# Mutations in a nanobody designed against a YgiT-type zinc finger protein

The surface covered by the binder comprised a helical stretch of the target, a neighboring strand and adjoining loop residues. The target was a bacterial YgiT-type zinc finger protein, possibly represented by a single domain, and the binder was a 117-residue nanobody (VHH). All structures and changes in binding described here were computational predictions, not experimental observations.

Target sequence: MPKKTKSSKPAACGSCGGTDLVRRITTYPVMLTGDLEGRQIDVGRVALHQCRACGHMMPTPAGQAKVDRLVERGIELFRDLGGPRPPAGA

Starting nanobody sequence: DVQLVESGGGVVQPGGSLRLSCVASGYTSGISIMGWYRQAPGKEREKVAHIDTDVLMIYADSAKGRFTISRDESKNTVYLQMNSLRPEDTAAYYCRADDSILRRSYWGQGTLVTVSS

Predicted starting complex, target first:
Amino acid sequence: MPKKTKSSKPAACGSCGGTDLVRRITTYPVMLTGDLEGRQIDVGRVALHQCRACGHMMPTPAGQAKVDRLVERGIELFRDLGGPRPPAGA
Amino acid sequence: DVQLVESGGGVVQPGGSLRLSCVASGYTSGISIMGWYRQAPGKEREKVAHIDTDVLMIYADSAKGRFTISRDESKNTVYLQMNSLRPEDTAAYYCRADDSILRRSYWGQGTLVTVSS
């Protein structure tokens, strides 16, 4: 009987190698790139594992899917805001 | 049909903090987006922060890193935690809610924030 139990818990922190990982549902910040570099989108209620030693956050597969979907929406919203001021060529 | 009431404004020194609250009442079931805007004297109203039902949160560049929007669904309340306040944050702060079913936007009366140097 296959076990569906992969909660996507990693064996160790991808940043520091520590093994003291805690499952959380919390806000995951995403730094944008490209023409929106320097801007940040916060995605709330993301299922992830967080390293207690260094604080690094590793979304579960379901958490990452939410992040990917909402990053796409957030990029559209930034462009619709018009920003504080468009570049001179805008 | 929807009423928004802001609170938590006041006078604070630079570097201080304030927490704004906005309570929504009435027919709130269609509200999909809530956010904070501000208007300083002589300036246009600008968006500060926005949160939707999927808890997507976006901040204006001027608020990034200092302000945090959050929502308490059990109380139909949205908050704006403002840290590291600066004199240029002085403004009337307004709560906005958007009903995606009715295609309507609602505004609160505003709460005044003054950051005096």

Residues were numbered sequentially along each chain, not by an antibody scheme. Every mutation was made in the binder, and each variant was compared with its parent, the best design up to that point. The starting nanobody could not be placed reliably on the target.

## The CDR2 segment of the binder

The variant bearing M to Y at position 57, in CDR2, was predicted to bind the target less well than the parent. The mutation exchanged a flexible, nonpolar side chain for a rigid aromatic ring with a hydroxyl group. Neither design had a dependable placement, so the loss could not be traced to a contact. The starting design remained the parent.

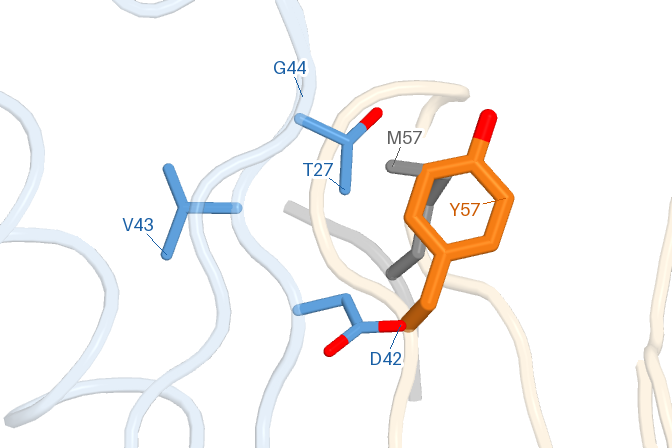
M to Y at position 57 is shown with target T27, D42, V43 and G44, with the old side chain in gray, the new one in orange and target residues in blue. Here and below, any dashes link polar atoms that lie close in one sampled model; a bond that most other predictions lack is treated as absent in the text.

Mutation of I to K at position 58 likely disfavored complex formation. A branched hydrocarbon gave way to a long, positively charged side chain, which is costly to bury. The binding geometry was uncertain both before and after, so burial was only a possible explanation. Isoleucine was retained.

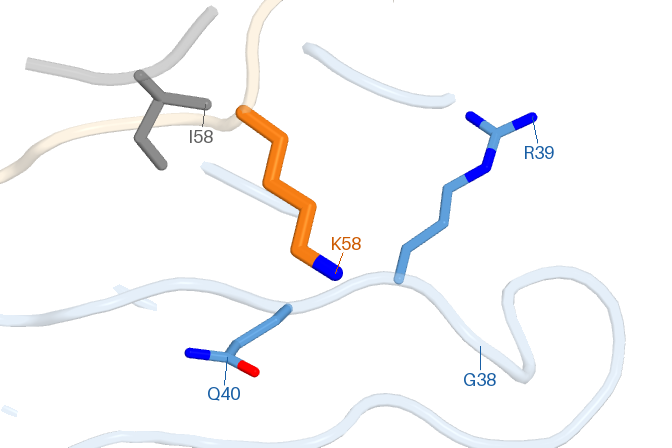
I to K at position 58 is shown with target G38, R39 and Q40, the old binder laid onto the new pose.

With L to S at position 56, predicted binding suffered. Serine is small and polar and offers little of the nonpolar surface of leucine. This variant also lacked a well-defined complex in which to look for a cause, and it was set aside.

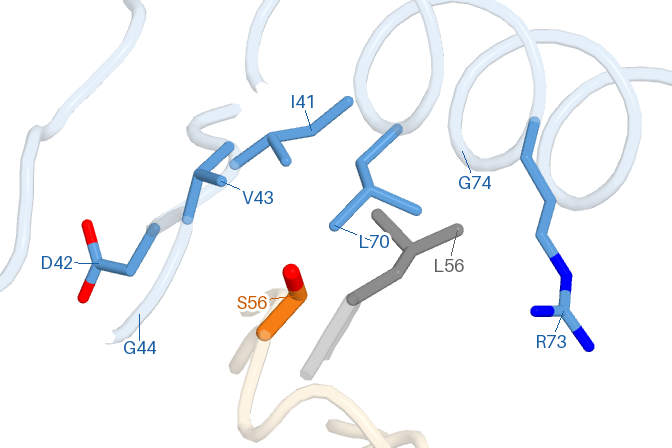
L to S at position 56 is shown with target I41 to G44, L70, R73 and G74.

The variant combining D to N at position 52, M to T at position 57 and Y to W at position 59 was expected to bind more weakly than the parent. These CDR2 mutations removed a negative charge, shortened one side chain and enlarged an aromatic ring. The placement stayed unresolved, no single mutation could be blamed, and none was kept.

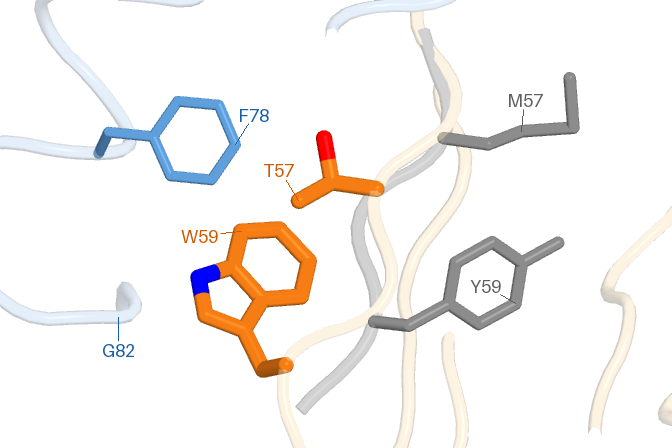
M to T at position 57 and Y to W at position 59 are shown with target F78 and G82, the old binder laid onto the new pose.

Together, V to H at position 55, M to F at position 57 and Y to K at position 59 likely disfavored the complex. Rings entered the first two positions and a positive charge the third, with no reliable contacts to show which mattered. Each replacement of M57 had now accompanied a predicted loss, although only tyrosine had been tested alone. The parent was unchanged.

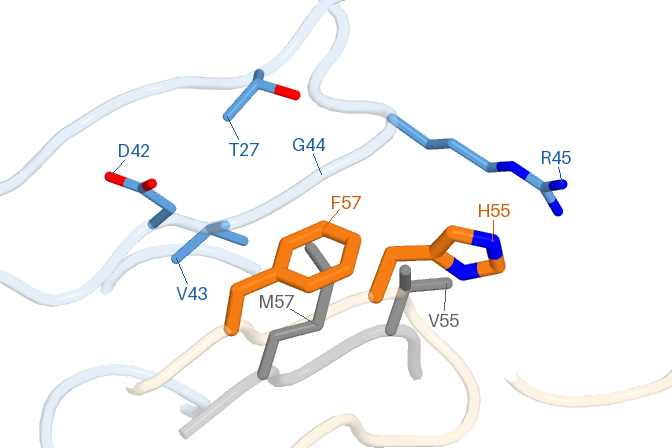
V to H at position 55 and M to F at position 57 are shown with target T27 and D42 to R45.

For I to D at position 58, computed binding declined, and the mutation was discarded. The orientation on the target was again uncertain. Because both a positive and a negative side chain had fared worse than isoleucine, the shared loss of hydrophobic character was a more plausible cause than the sign of the charge.

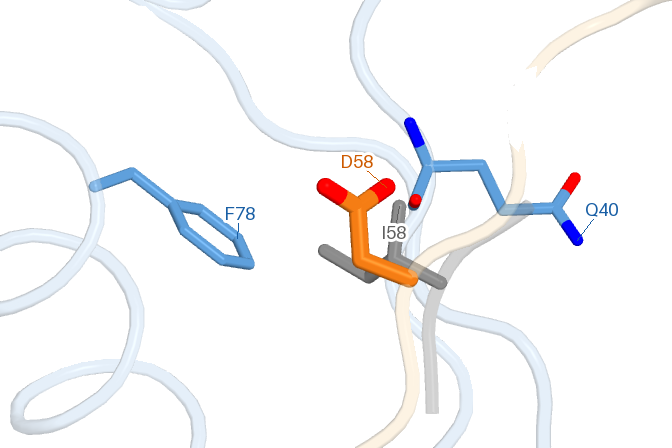
I to D at position 58 is shown with target Q40 and F78, the old binder laid onto the new pose.

The variant bearing L to I at position 56 was predicted to bind less well than the parent. The two residues are hydrophobic isomers, but isoleucine branches closer to the backbone. The result hinted that shape mattered here, though there was no trustworthy interface to confirm it. Leucine stayed.

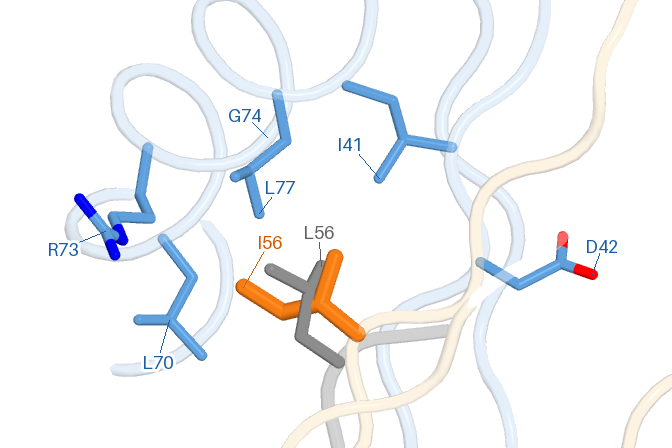
L to I at position 56 is shown with target I41, D42, L70, R73, G74 and L77.

## Binder position 55 and CDR1

Mutation of V to S at position 55 likely left complex formation about unchanged. Unlike its parent, this variant had a definable interface. S55 lay against target G44, formed a hydrogen bond with it between the two backbones, and also hydrogen-bonded to target R45. A small polar residue thus appeared compatible with this target loop, but it brought no clear predicted gain and was not adopted.

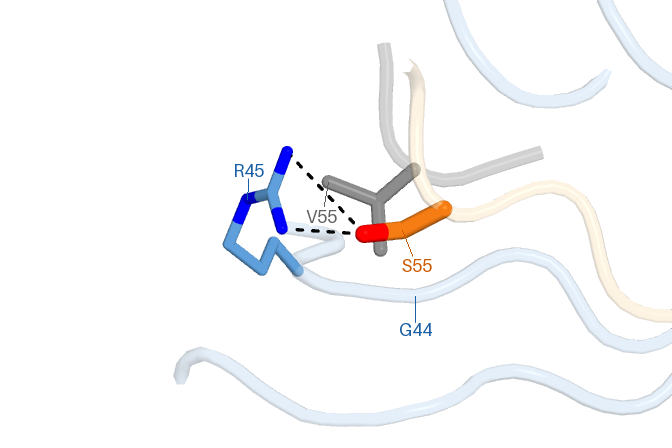
V to S at position 55 is shown with target G44 and R45.

With M to D at position 34, in CDR1, predicted binding improved. The nanobody now took up a defined position on the target, yet D34 itself made no consistent contact with it, so direct interactions did not explain the gain. Position 34 commonly points into the core of a nanobody, and a charge there may have acted indirectly by altering the neighboring loops. This variant became the parent.

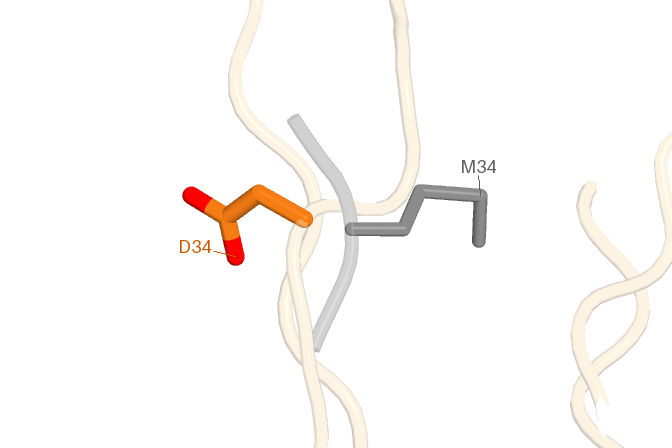
M to D at position 34 is shown with the old binder laid onto the new pose and no target residue near enough to be drawn.

## CDR2 against the target helix

The variant bearing D to Q at position 54 was predicted to bind about as well as the parent. D54 had formed salt bridges with target R69 and R73, rested against target L70 and made a backbone hydrogen bond to target K66. Q54 preserved the K66 and L70 contacts and replaced the salt bridges with a hydrogen bond to R69. A negative charge therefore seemed dispensable if a longer polar side chain could still engage R69. The mutation was not carried forward.

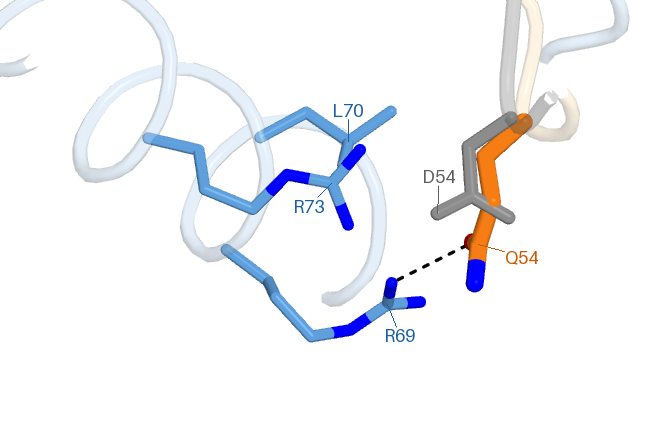
D to Q at position 54 is shown with target R69, L70 and R73.

Mutation of D to E at position 54 likely favored complex formation. E54 had the same partners as D54, including salt bridges to target R69 and R73 and contacts with target K66 and L70, so no new interaction accounted for the gain. Glutamate combines the charge of aspartate with the length of glutamine, which may have let it meet the arginines with better geometry. It was kept in the new parent.

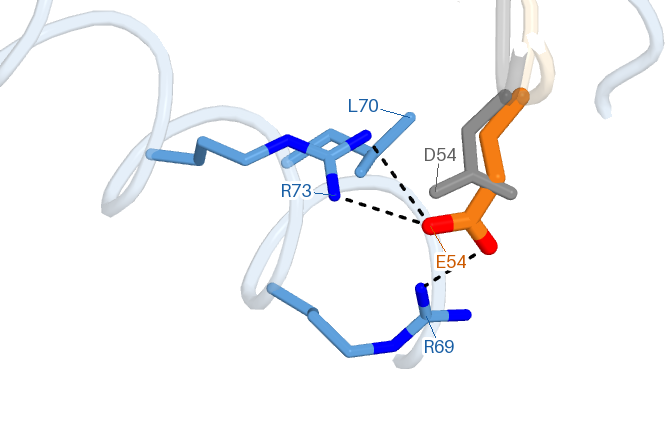
D to E at position 54 is shown with target R69, L70 and R73.

For L to V at position 56, computed binding suffered. L56 had nestled against L70, R73 and G74 of the target helix, whereas V56 reached only L70. Binder E54 also lost its salt bridge to R73, and binder I58 its contact with G74. Target G74, lacking a side chain, plausibly left a hollow that leucine filled better than the smaller valine and serine or the differently branched isoleucine. Leucine was retained.

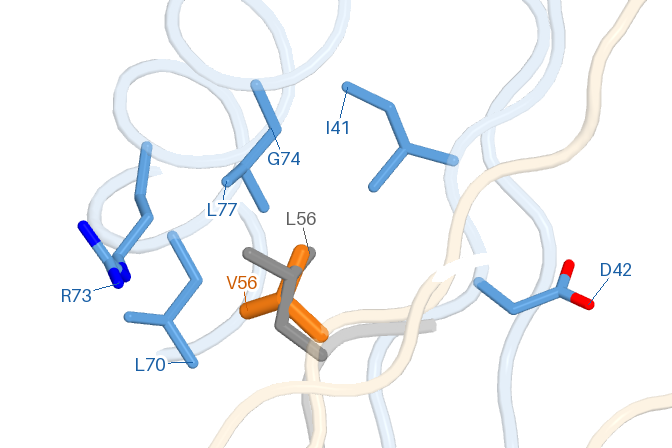
L to V at position 56 is shown with target I41, D42, L70, R73, G74 and L77.

The variant combining D to N at position 52, L to I at position 56 and Y to H at position 59 was expected to bind far more weakly than the parent. In the parent, D52 formed a salt bridge with target R73, L56 lay on the helix, and Y59 only grazed target Q40, D42 and F78. The variant could no longer be placed reliably and was dropped. Isoleucine at position 56 was a suspect, having been unfavorable alone in the starting design, but its share could not be separated here.

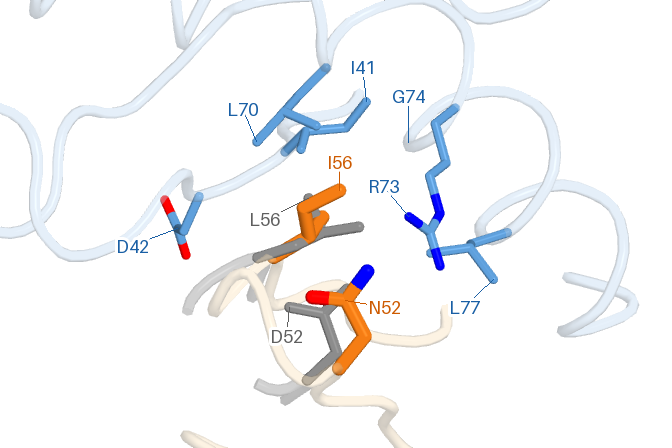
L to I at position 56 and D to N at position 52 are shown with target I41, D42, L70, R73, G74 and L77.

Together, L to P at position 56, I to V at position 58 and Y to R at position 59 likely disfavored the complex by a wide margin. The parent's I58 had sat against target I41, G74, L77 and F78, a nonpolar patch adjoining the site of L56. The variant had no well-defined binding mode. Proline restricts the backbone, valine has less bulk to fill the patch, and arginine added charge near an arginine-rich surface, so any of the three may have contributed. None was kept.

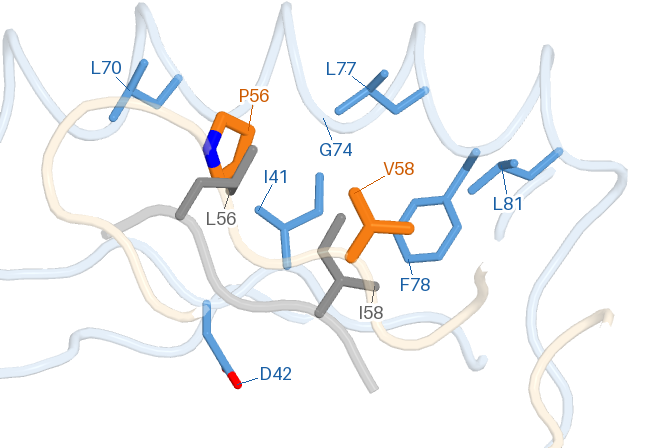
L to P at position 56 and I to V at position 58 are shown with target I41, D42, L70, G74, L77, F78 and L81.

With I to Y at position 58, predicted binding fell sharply. This mutation alone left the complex without a dependable geometry, where isoleucine had fitted among target I41, G74, L77 and F78. Tyrosine may have been too bulky for the space, or its hydroxyl poorly accommodated. Taken with lysine and aspartate, it suggested a preference for a compact, wholly nonpolar side chain. The parent kept I58.

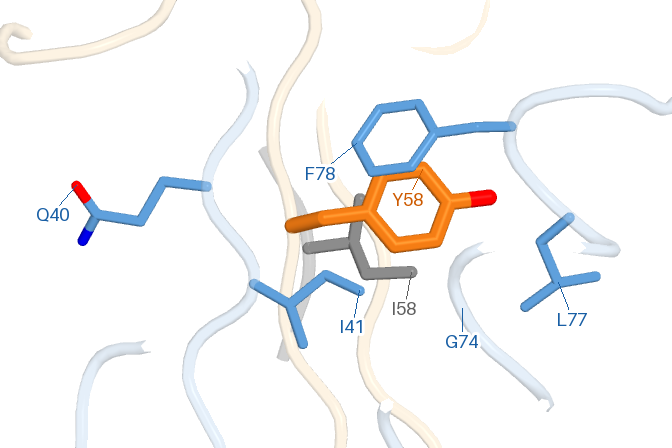
I to Y at position 58 is shown with target Q40, I41, G74, L77 and F78.

## CDR2 at the target loop and helix, and CDR3

The variant bearing V to L at position 55 was predicted to bind better than the parent. Like valine, leucine hydrogen-bonded to target G44 through the two backbones and lay against target G44 and R45. The unchanged partners did not explain the gain, although the longer side chain may have covered the hydrocarbon portion of R45 more fully. Serine had been tolerated earlier, so nonpolar bulk seemed helpful without being required. This variant became the parent.

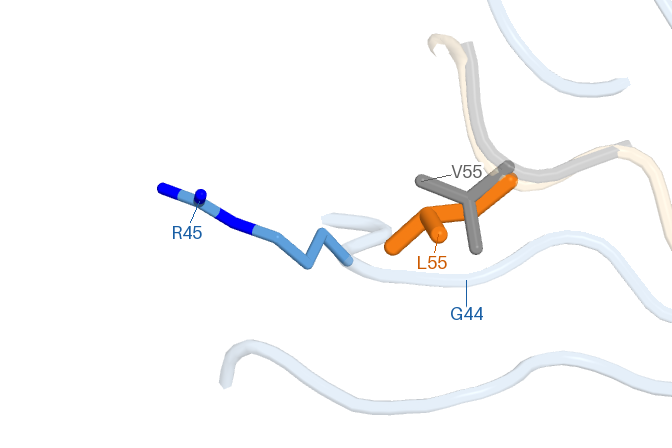
V to L at position 55 is shown with target G44 and R45.

In combination, D to N at position 52, R to E at position 103 and R to K at position 104 likely favored complex formation. N52 gave up the salt bridge that D52 had made with target R73 and found no lasting partner. The two CDR3 positions had no persistent target contact before or after. Relative to this parent, binder I58 gained a contact with target I41 and lost one with target G74.

These contacts did not clearly account for the result. The lower net charge might have suited the basic target surface, but no mutation could be credited individually. N52 had also appeared in two unfavorable combinations, and its own effect remained unknown. All three mutations were carried forward.

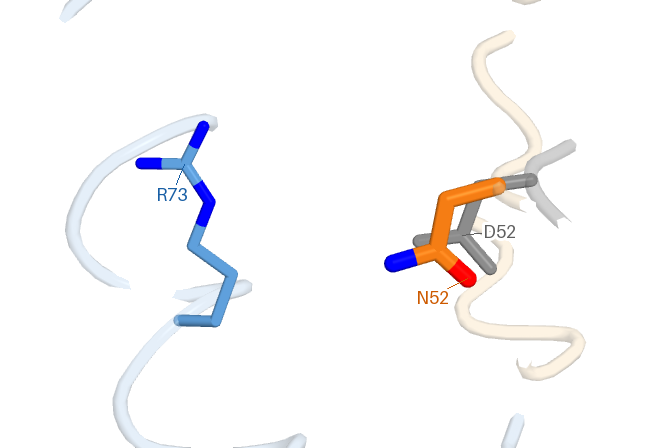
D to N at position 52 is shown with target R73.

For the combination of L to Y at position 55, L to I at position 56 and I to L at position 58, computed binding suffered greatly. The parent's L55 had rested on target G44 and R45, L56 on target L70, R73 and G74, and I58 on target I41, L77 and F78. The variant had no reliable placement even though all three positions stayed largely hydrophobic. This suggested that side-chain shape mattered, without identifying the position responsible. The parent was retained.

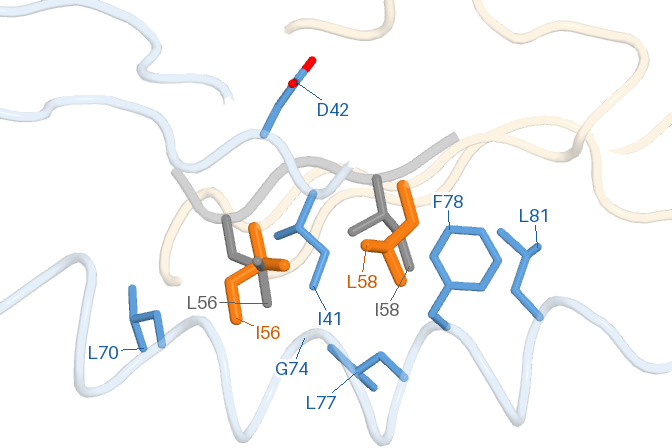
L to I at position 56 and I to L at position 58 are shown with target I41, D42, L70, G74, L77, F78 and L81.

The variant bearing E to T at position 54 was predicted to bind far less well than the parent. In this parent, E54 formed a salt bridge with target R69 and lay against target L70. T54 lost both contacts and kept only the backbone hydrogen bond to target K66. Aspartate, glutamine and glutamate had all engaged R69 and L70, which the short, branched and uncharged threonine apparently could not do. Glutamate was retained.

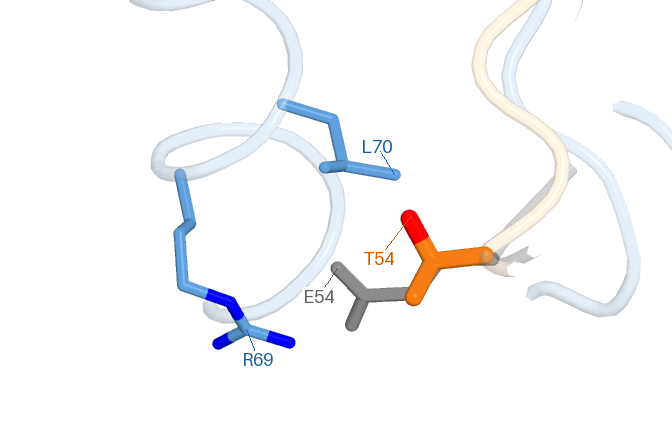
E to T at position 54 is shown with target R69 and L70.

## The resulting interface

The best design overall carried M to D at position 34, D to N at position 52, D to E at position 54, V to L at position 55, R to E at position 103 and R to K at position 104. It was predicted to bind far better than the starting nanobody, with a confidently modelled interface.

Final nanobody sequence: DVQLVESGGGVVQPGGSLRLSCVASGYTSGISIDGWYRQAPGKEREKVAHINTELLMIYADSAKGRFTISRDESKNTVYLQMNSLRPEDTAAYYCRADDSILEKSYWGQGTLVTVSS

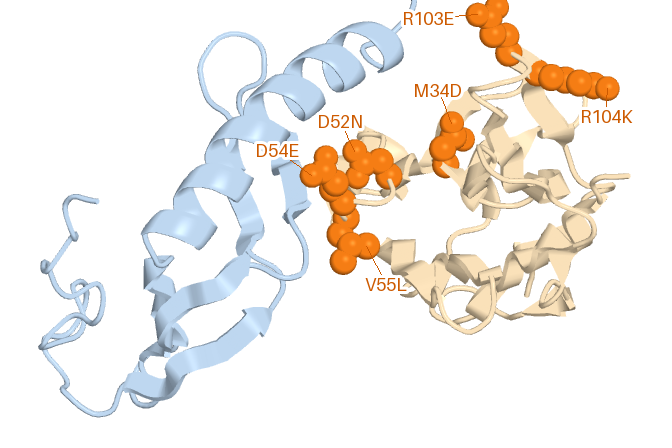
The whole final complex is shown with the target in pale blue, the binder in pale orange and the side chains that differ from the start as orange spheres.

The predictions favored an interface carried by binder positions 54 to 58 in CDR2. Position 54 called for a side chain able to engage target R69 and L70, with glutamate preferred to aspartate and glutamine comparable to aspartate. Leucine did best at position 55, against target G44 and R45. Leucine at position 56 fitted the helix at target L70, R73 and G74, and isoleucine at position 58 covered the nonpolar patch of target I41, L77 and F78. M57 lay against target D42 and, like L55 with G44, was hydrogen-bonded backbone to backbone, which suggested that the main-chain shape of this segment was worth preserving.

Around this core, binder H50 contacted target L77. In the framework, binder D61 formed a salt bridge with target R39, while binder K64 hydrogen-bonded to the backbone of target G38 and lay against target Q40. These positions were not varied, so their preferences were untested. D34 was favored without any steady contact, and N52, E103 and K104 only as a group.

The predictions argued against threonine at position 54, smaller or differently branched residues at position 56, tyrosine at position 57, and charged residues or tyrosine at position 58. Overall, they favored an acidic side chain facing the target's helical arginines, next to aliphatic side chains closely matched in shape to its nonpolar surface.